The target is a defective in cullin neddylation protein from Neocallimastigaceae, possibly just one domain of it.

Target sequence: MDFFRSMKNKIPSLREELNDSEIFKKIYRFAFLFGRQETQRSLELDIAIGLWQLLLPNKFKHLELWCDYLQNEYKRAISRDTWNLLLEFVNTVDEKMTNYDADGAWPVLIDNFVEYAKPIINNEN

The starting design is a 70-residue minibinder with two helices and an acidic tail.

Starting sequence: EDLGEPMLKPEYLKFLVEEYMKGNGDNPTMDKIMERLPEFEKKLLKEGDFEDFDDEDEDEDEDEDEDEDD

Predicted complex (target, then binder):
Amino acid sequence: MDFFRSMKNKIPSLREELNDSEIFKKIYRFAFLFGRQETQRSLELDIAIGLWQLLLPNKFKHLELWCDYLQNEYKRAISRDTWNLLLEFVNTVDEKMTNYDADGAWPVLIDNFVEYAKPIINNEN
Amino acid sequence: EDLGEPMLKPEYLKFLVEEYMKGNGDNPTMDKIMERLPEFEKKLLKEGDFEDFDDEDEDEDEDEDEDEDD
């Protein structure tokens, strides 16, 4: 019996692998550490936005609005907690943000974004 | 029987950057990210998994030094 011959050449393409939510979560969380300079705890805003534009363009409906909000209203570096919880927001909150729980454990930045975004999203019939 | 666990590969970020640039062209921020990809690869090879990256947030202090730049 020759079990070592059962080699798996069925490695999915990189695109298919990134559709796996566990692989994607690992890449997403690691990207913060990769993007952060070793002497800093937070991620520079311009790098954070670039990484979000790489990671989330087909996953976060409001990616452009989020990035515009950060560039124009927030203008500060991104904490690790905010970085990690944005993915959670993307995965659990619907497009219209109708299930967003302001009493939940979201970072203040995400709370503020939701208040900023909801009138804009709701006025775009 | 399932084979090994999902592994973090440096090729994932390279692939994403290359796809982005094909669809959008380059920009200064993507150039900065591309410059950091070799560091990403080195960190993966030397540190292995996420264990060293999952440090606690002990520093609750926030400094109000807002003028610190390069």

Its first helix lays L8, Y12, F15 and L16 on a hydrophobic surface that includes target L14, L18 and I27. Its second sets M30 and I33 against target G50 and L54, and F40 against target F30 and F34. Binder K9, E19 and K32 add salt bridges.

All structures and outcomes here come from computer predictions, with no affinity measured. Each design is compared with the running best, initially the starting design, and replacements always refer to the binder.

Q: Binder P6 rests on target I23 and L16 on target L18, while D54 has no lasting contact. Is P6A/L16Y/D54E predicted to help or hurt?

A: It hurts. The model cannot place this design reliably. Tyrosine may be too bulky at position 16, but any of the three replacements could be responsible.

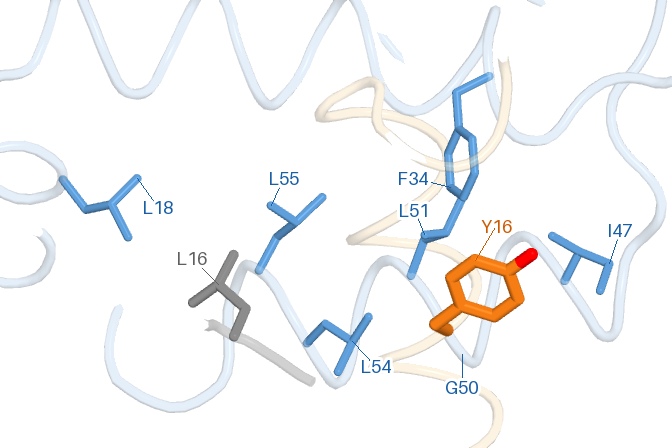
L16Y laid onto the earlier pose near target L18, F34 and L54, with the old side chain gray, the new one orange and target residues blue. Only one of the repeated predictions is pictured each time, with dashes for its possible hydrogen bonds; the description keeps to bonds found in a majority of the models.

Q: Binder L3 grazes target K8, F15 lies on target L14, R15 and L18, and F40 meets target F30 and F34. Is L3F/F15Y/F40L expected to retain less affinity than the running best?

A: Yes, it retains less, and no dependable pose emerges. Losing the ring at position 40 may cost aromatic packing, though that is not tested alone.

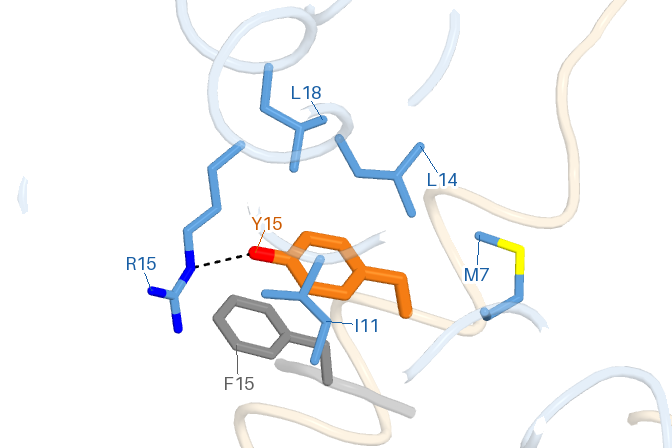
F15Y with target L14, R15 and L18.

Q: Binder I33 nestles among target F34, G50, L51 and L54, L44 brushes target F30, and F50 has no regular partner. Is I33M/L44I/F50I likely to gain or lose affinity in the model?

A: Likely to lose it. Its placement is uncertain. Flexible methionine may fill the site less snugly than isoleucine, but the other replacements cloud that reading.

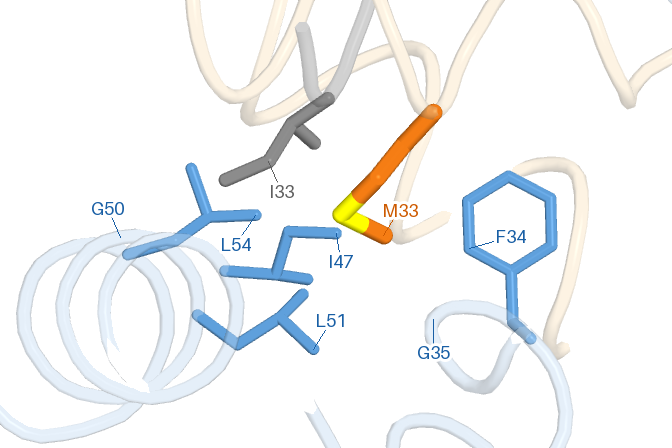
I33M with target F34, G50, L51 and L54.

Q: Binder L16 leans on target L18. Is predicted complex formation favoured or disfavoured by L16F alone?

A: Disfavoured, with no reliable pose. Both side chains are hydrophobic, so shape probably matters: a rigid ring may not fit where leucine does.

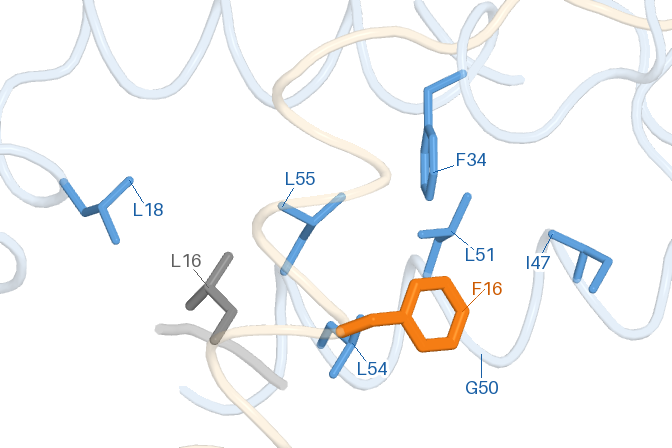
L16F laid onto the earlier pose near target L18, F34 and L54.

Q: Binder F15 covers target L14, R15 and L18, and F40 touches target F30 and F34. Could F15R/F40Y weaken the modelled interaction?

A: Yes, it likely does, and the binder finds no convincing placement. Arginine brings positive charge toward target R15 and two leucines, a plausible cost that cannot be separated from F40Y.

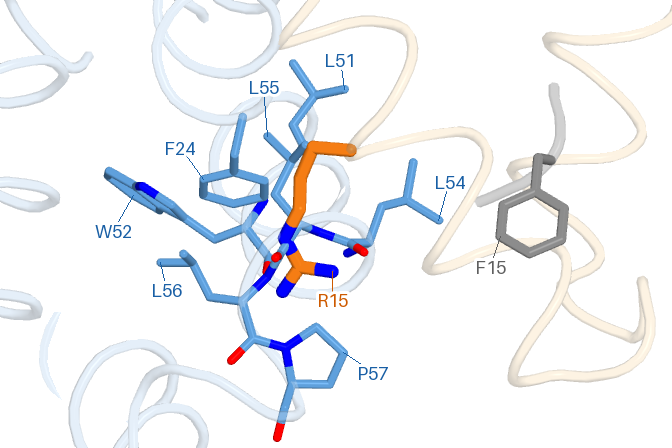
F15R laid onto the earlier pose near target F24, L51 and L54.

Q: Binder L13 sits against target F34. Does L13V improve predicted complementarity?

A: No, predicted binding worsens and the pose is unresolved. Valine is shorter and less comfortable in a helix, so it may both underfill the site and loosen its own backbone.

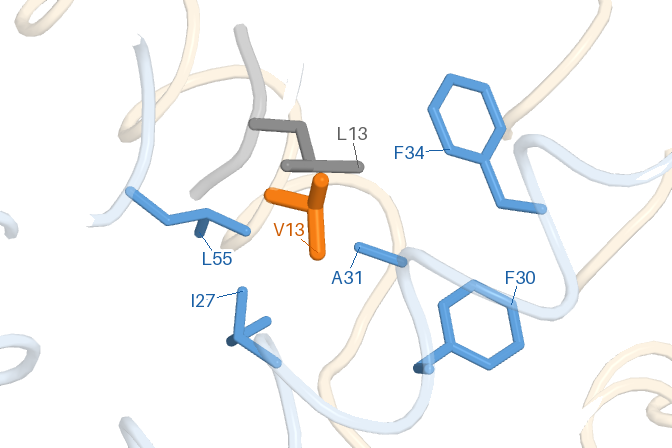
L13V laid onto the earlier pose near target F30, A31 and F34.

Q: Binder L16 contacts target L18, F40 contacts target F30 and F34, and F53 also reaches target F30. Should L16H/F40D/F53V help or hurt in the prediction?

A: It hurts, leaving no trustworthy pose. Histidine and aspartate put polar groups against oily surfaces, and valine removes a ring. Each could contribute.

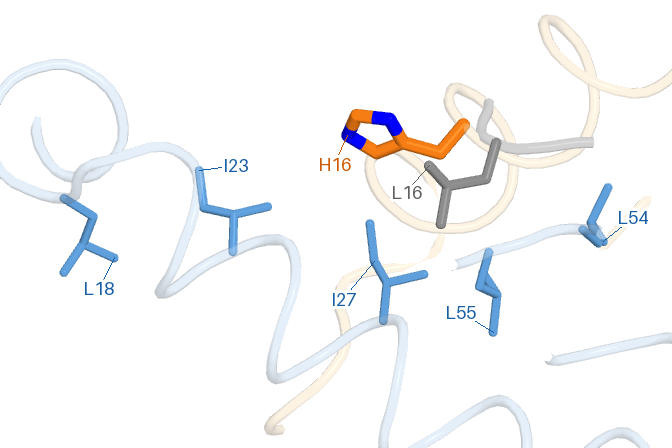
L16H with target L18, I27 and L54.

Q: Binder P10 makes no lasting contact, and L37 only skims target F34. Does P10L/L37I retain less predicted affinity than the running best?

A: No, it holds far more and becomes the running best. L10 packs against target F30 and F34, and I37 settles on target F34. The binder shifts, and its K9 trades a salt bridge with target E17 for contact with target K26 and F30. Better coverage of the two rings probably helps, as may removing a helix proline, but neither replacement earns the credit alone.

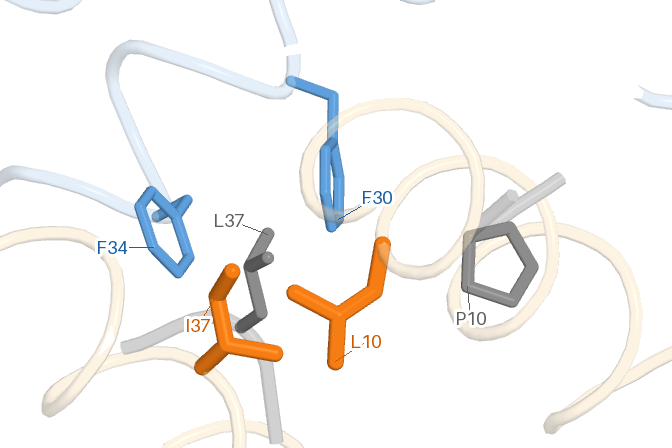
P10L and L37I with target F30 and F34.

Q: Binder E18 has no regular target partner. Is E18I expected to gain or lose affinity?

A: Likely to lose it. I18 finds no partner either, but the pose moves: binder I33 leaves target L54, and binder R36 loses its packing and backbone hydrogen bond with target F34. The effect appears indirect.

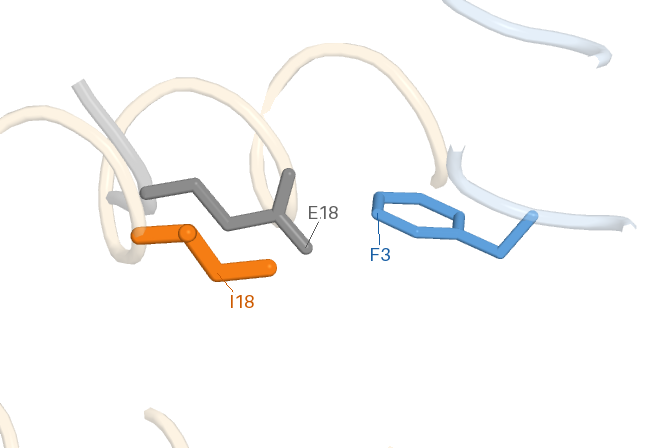
E18I with target F3.

Q: Binder Y20 rests on target L54, and D55 grazes target R80. Does the model favour or disfavour complex formation with Y20L/D55E?

A: It strongly disfavours it and gives no reliable pose. Leucine may cover target L54 less well than a broad ring, although the tail replacement could also matter.

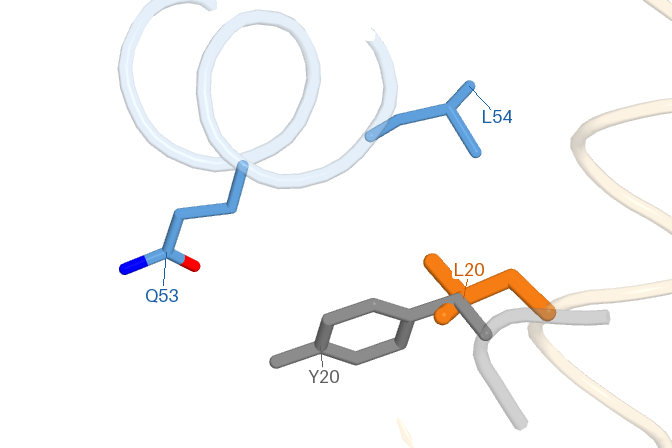
Y20L with target Q53 and L54.

Q: Binder K43 packs against target E38 and forms a salt bridge with it, while E56 brushes target R80. Could K43S/E56H weaken the predicted interaction?

A: Yes, it likely weakens it greatly. S43 hardly reaches target E38, and H56 has no lasting contact. Binder K32 gains a salt bridge with target E44 in the shifted pose, but apparently this cannot offset the lost charge pair and packing.

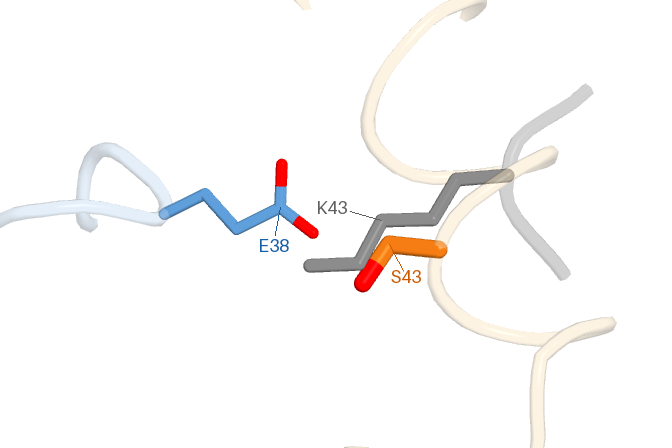
K43S with target E38.

Q: In the running best, binder F15 has no steady contact. Does F15Y alone improve modelled complementarity?

A: No, predicted binding is about unchanged, so F15 stays. Y15 touches target I11, and binder R36 moves its backbone hydrogen bond from target F34 to G35. There seems to be room for the hydroxyl, but little reward.

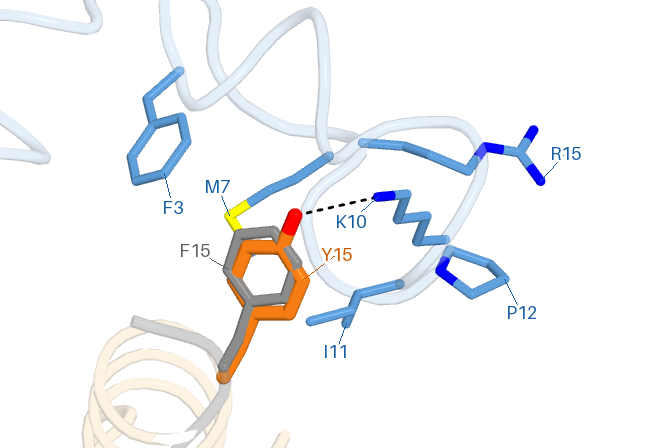
F15Y with target M7, I11 and R15.

Q: Binder L8 now touches target F4, L10 lies on target F30 and F34, and E62 has no regular partner. Is L8Y/L10M/E62V predicted to help or hurt?

A: It hurts badly. Y8 moves to target L14, M10 keeps both rings, and V62 skims target R41. Binder I33 loses target L54, and binder R36 abandons target F34 for other partners. That rearrangement may be the cost, though its trigger is unclear.

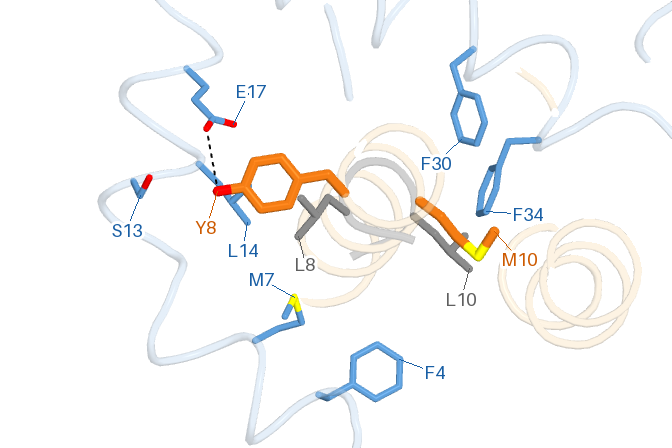
L8Y and L10M with target F4, L14, F30 and F34.

Q: Binder P6 just brushes target F30. Would P6K retain less computed affinity than the running best?

A: No, it holds more and is carried forward. K6 packs on target F30, although binder Y12 loses target M7. Lysine's long carbon chain can lie along a ring while its charge stays in water, and removing proline may also ease the helix.

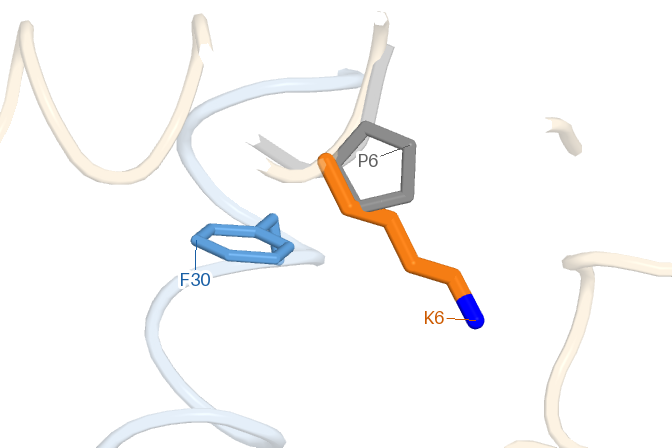
P6K with target F30.

Q: Binder Y12 spans target L18 and I27. Is Y12T likely to gain or lose predicted affinity?

A: Likely to lose it. T12 keeps only target I27. Binder L16 picks up target L18, but binder F15 loses target R15 and binder I33 loses target L54. In this setting, the smaller side chain seems to let the helices settle less favourably.

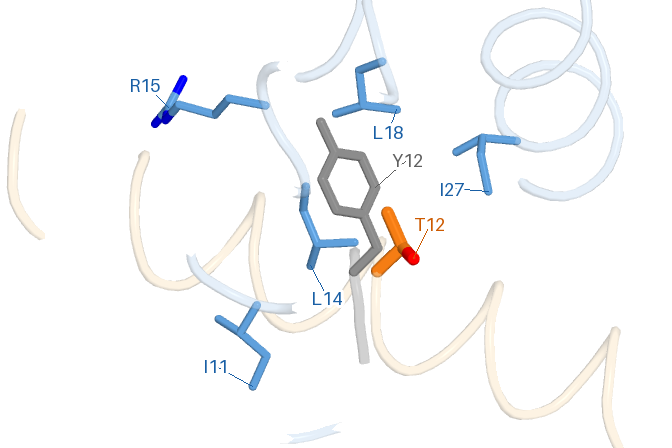
Y12T with target L14, L18 and I27.

Q: Binder E1 has no lasting contact, Y12 spans target L18 and I27, and F40 touches target F30, L33 and F34. Is modelled complex formation favoured or disfavoured by E1S/Y12T/F40Y?

A: Favoured, and this becomes the running best. T12 now reaches both target L18 and I27, Y40 keeps target F30 and F34, and S1 stays free. Binder E11 gains target M7. Since Y12T alone loses ground, one or both companions apparently change the balance, but the contacts do not show how.

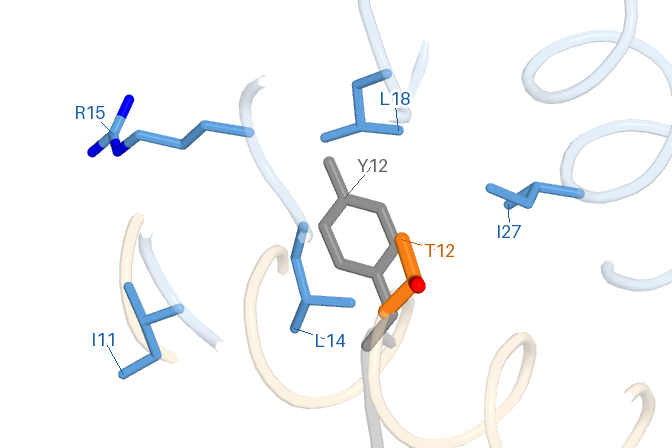
Y12T, in the triple replacement, with target L14, L18 and I27.

Q: Binder G4 has no regular partner, while K32 forms a salt bridge with target D46 and leans on target I47. Could G4F/K32N weaken the computed interaction?

A: Yes, likely by a large margin, and the model cannot settle on a pose. Asparagine lacks lysine's charge and reach, though the new ring at position 4 might also interfere.

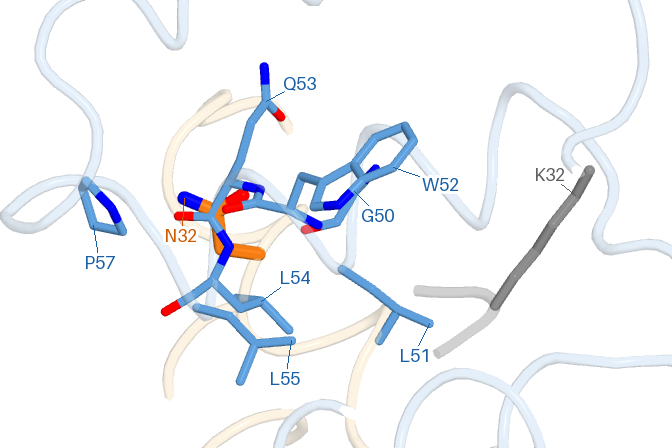
K32N laid onto the earlier pose near target G50, Q53 and L54.

Q: Binder T12 meets target L18 and I27, while R36 packs on target F34 and hydrogen-bonds to the backbone of target F34 and R36. Does T12L/R36V improve predicted complementarity?

A: No, predicted binding worsens sharply. L12 adds target L14 and V36 still touches target F34, but the hydrogen bonds vanish and binder I33 slips off target L54. Extra hydrophobic contact apparently cannot make up for those losses.

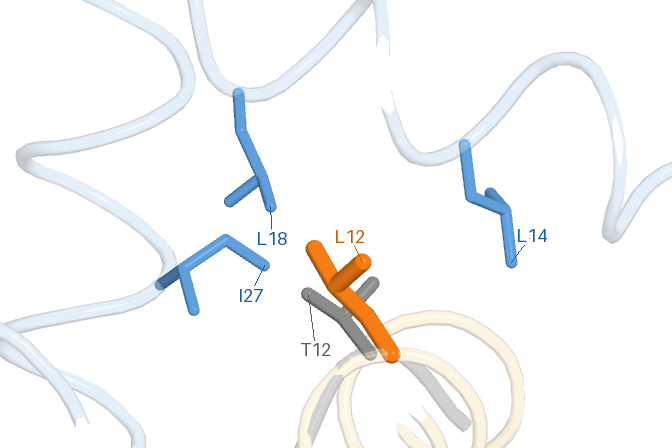
T12L with target L14, L18 and I27.

Q: Binder Y20 lies on target L54, while D52 and D57 have no steady contacts. Is Y20N/D52L/D57S expected to help or hurt?

A: It hurts greatly. N20 still touches target L54, and neither tail replacement finds a partner. However, binder V17 and I33 both lose target L54, and I33 also loses target G50. As with Y20L/D55E, the tyrosine ring may be what is missed, though neither design isolates it.

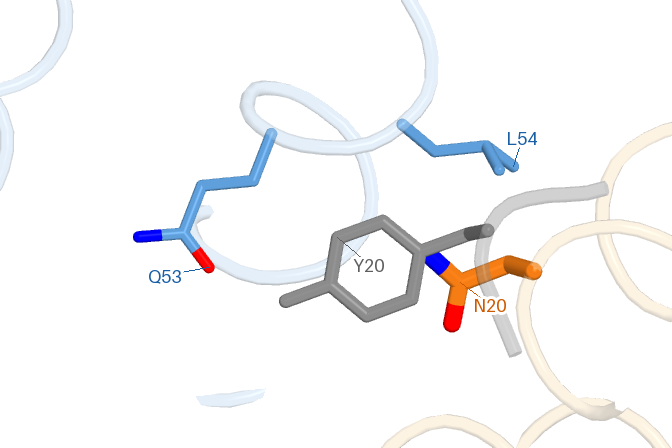
Y20N with target Q53 and L54.

The best design overall carries E1S/P6K/P10L/Y12T/L37I/F40Y. Its interface is modelled with confidence, and it is predicted to bind far better than the start.

Final sequence: SDLGEKMLKLETLKFLVEEYMKGNGDNPTMDKIMERIPEYEKKLLKEGDFEDFDDEDEDEDEDEDEDEDD

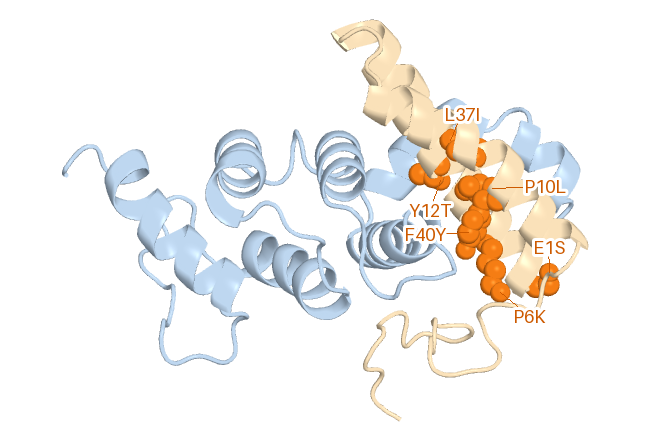
The whole final complex, with the target pale blue, the binder pale orange and side chains that differ from the start as orange spheres.

The predictions favour hydrophobic coverage of target F30 and F34, supplied by binder L10, L13, I37 and Y40. They also favour a cluster around target L54, made of binder L16, V17, Y20, M30 and I33. Every design noted as losing the contact between binder I33 and target L54 fares worse. Binder position 12 covers target L18 and I27 with tyrosine or, in suitable company, threonine. Lysine is preferred to proline at binder position 6, although its contact with target F30 does not persist in the final model.

Around this core, the favoured designs keep long, positively charged side chains: binder K32 for target D46, K43 for target E38, and R36 for the backbone near target F34. Binder E19 pairs with target R15.

The clearest things to avoid, each predicted to weaken binding alone, are phenylalanine at binder position 16, valine at 13 and isoleucine at 18. Shortening binder Y20, K32, R36 or K43 also looks costly, though that evidence comes only from combined replacements.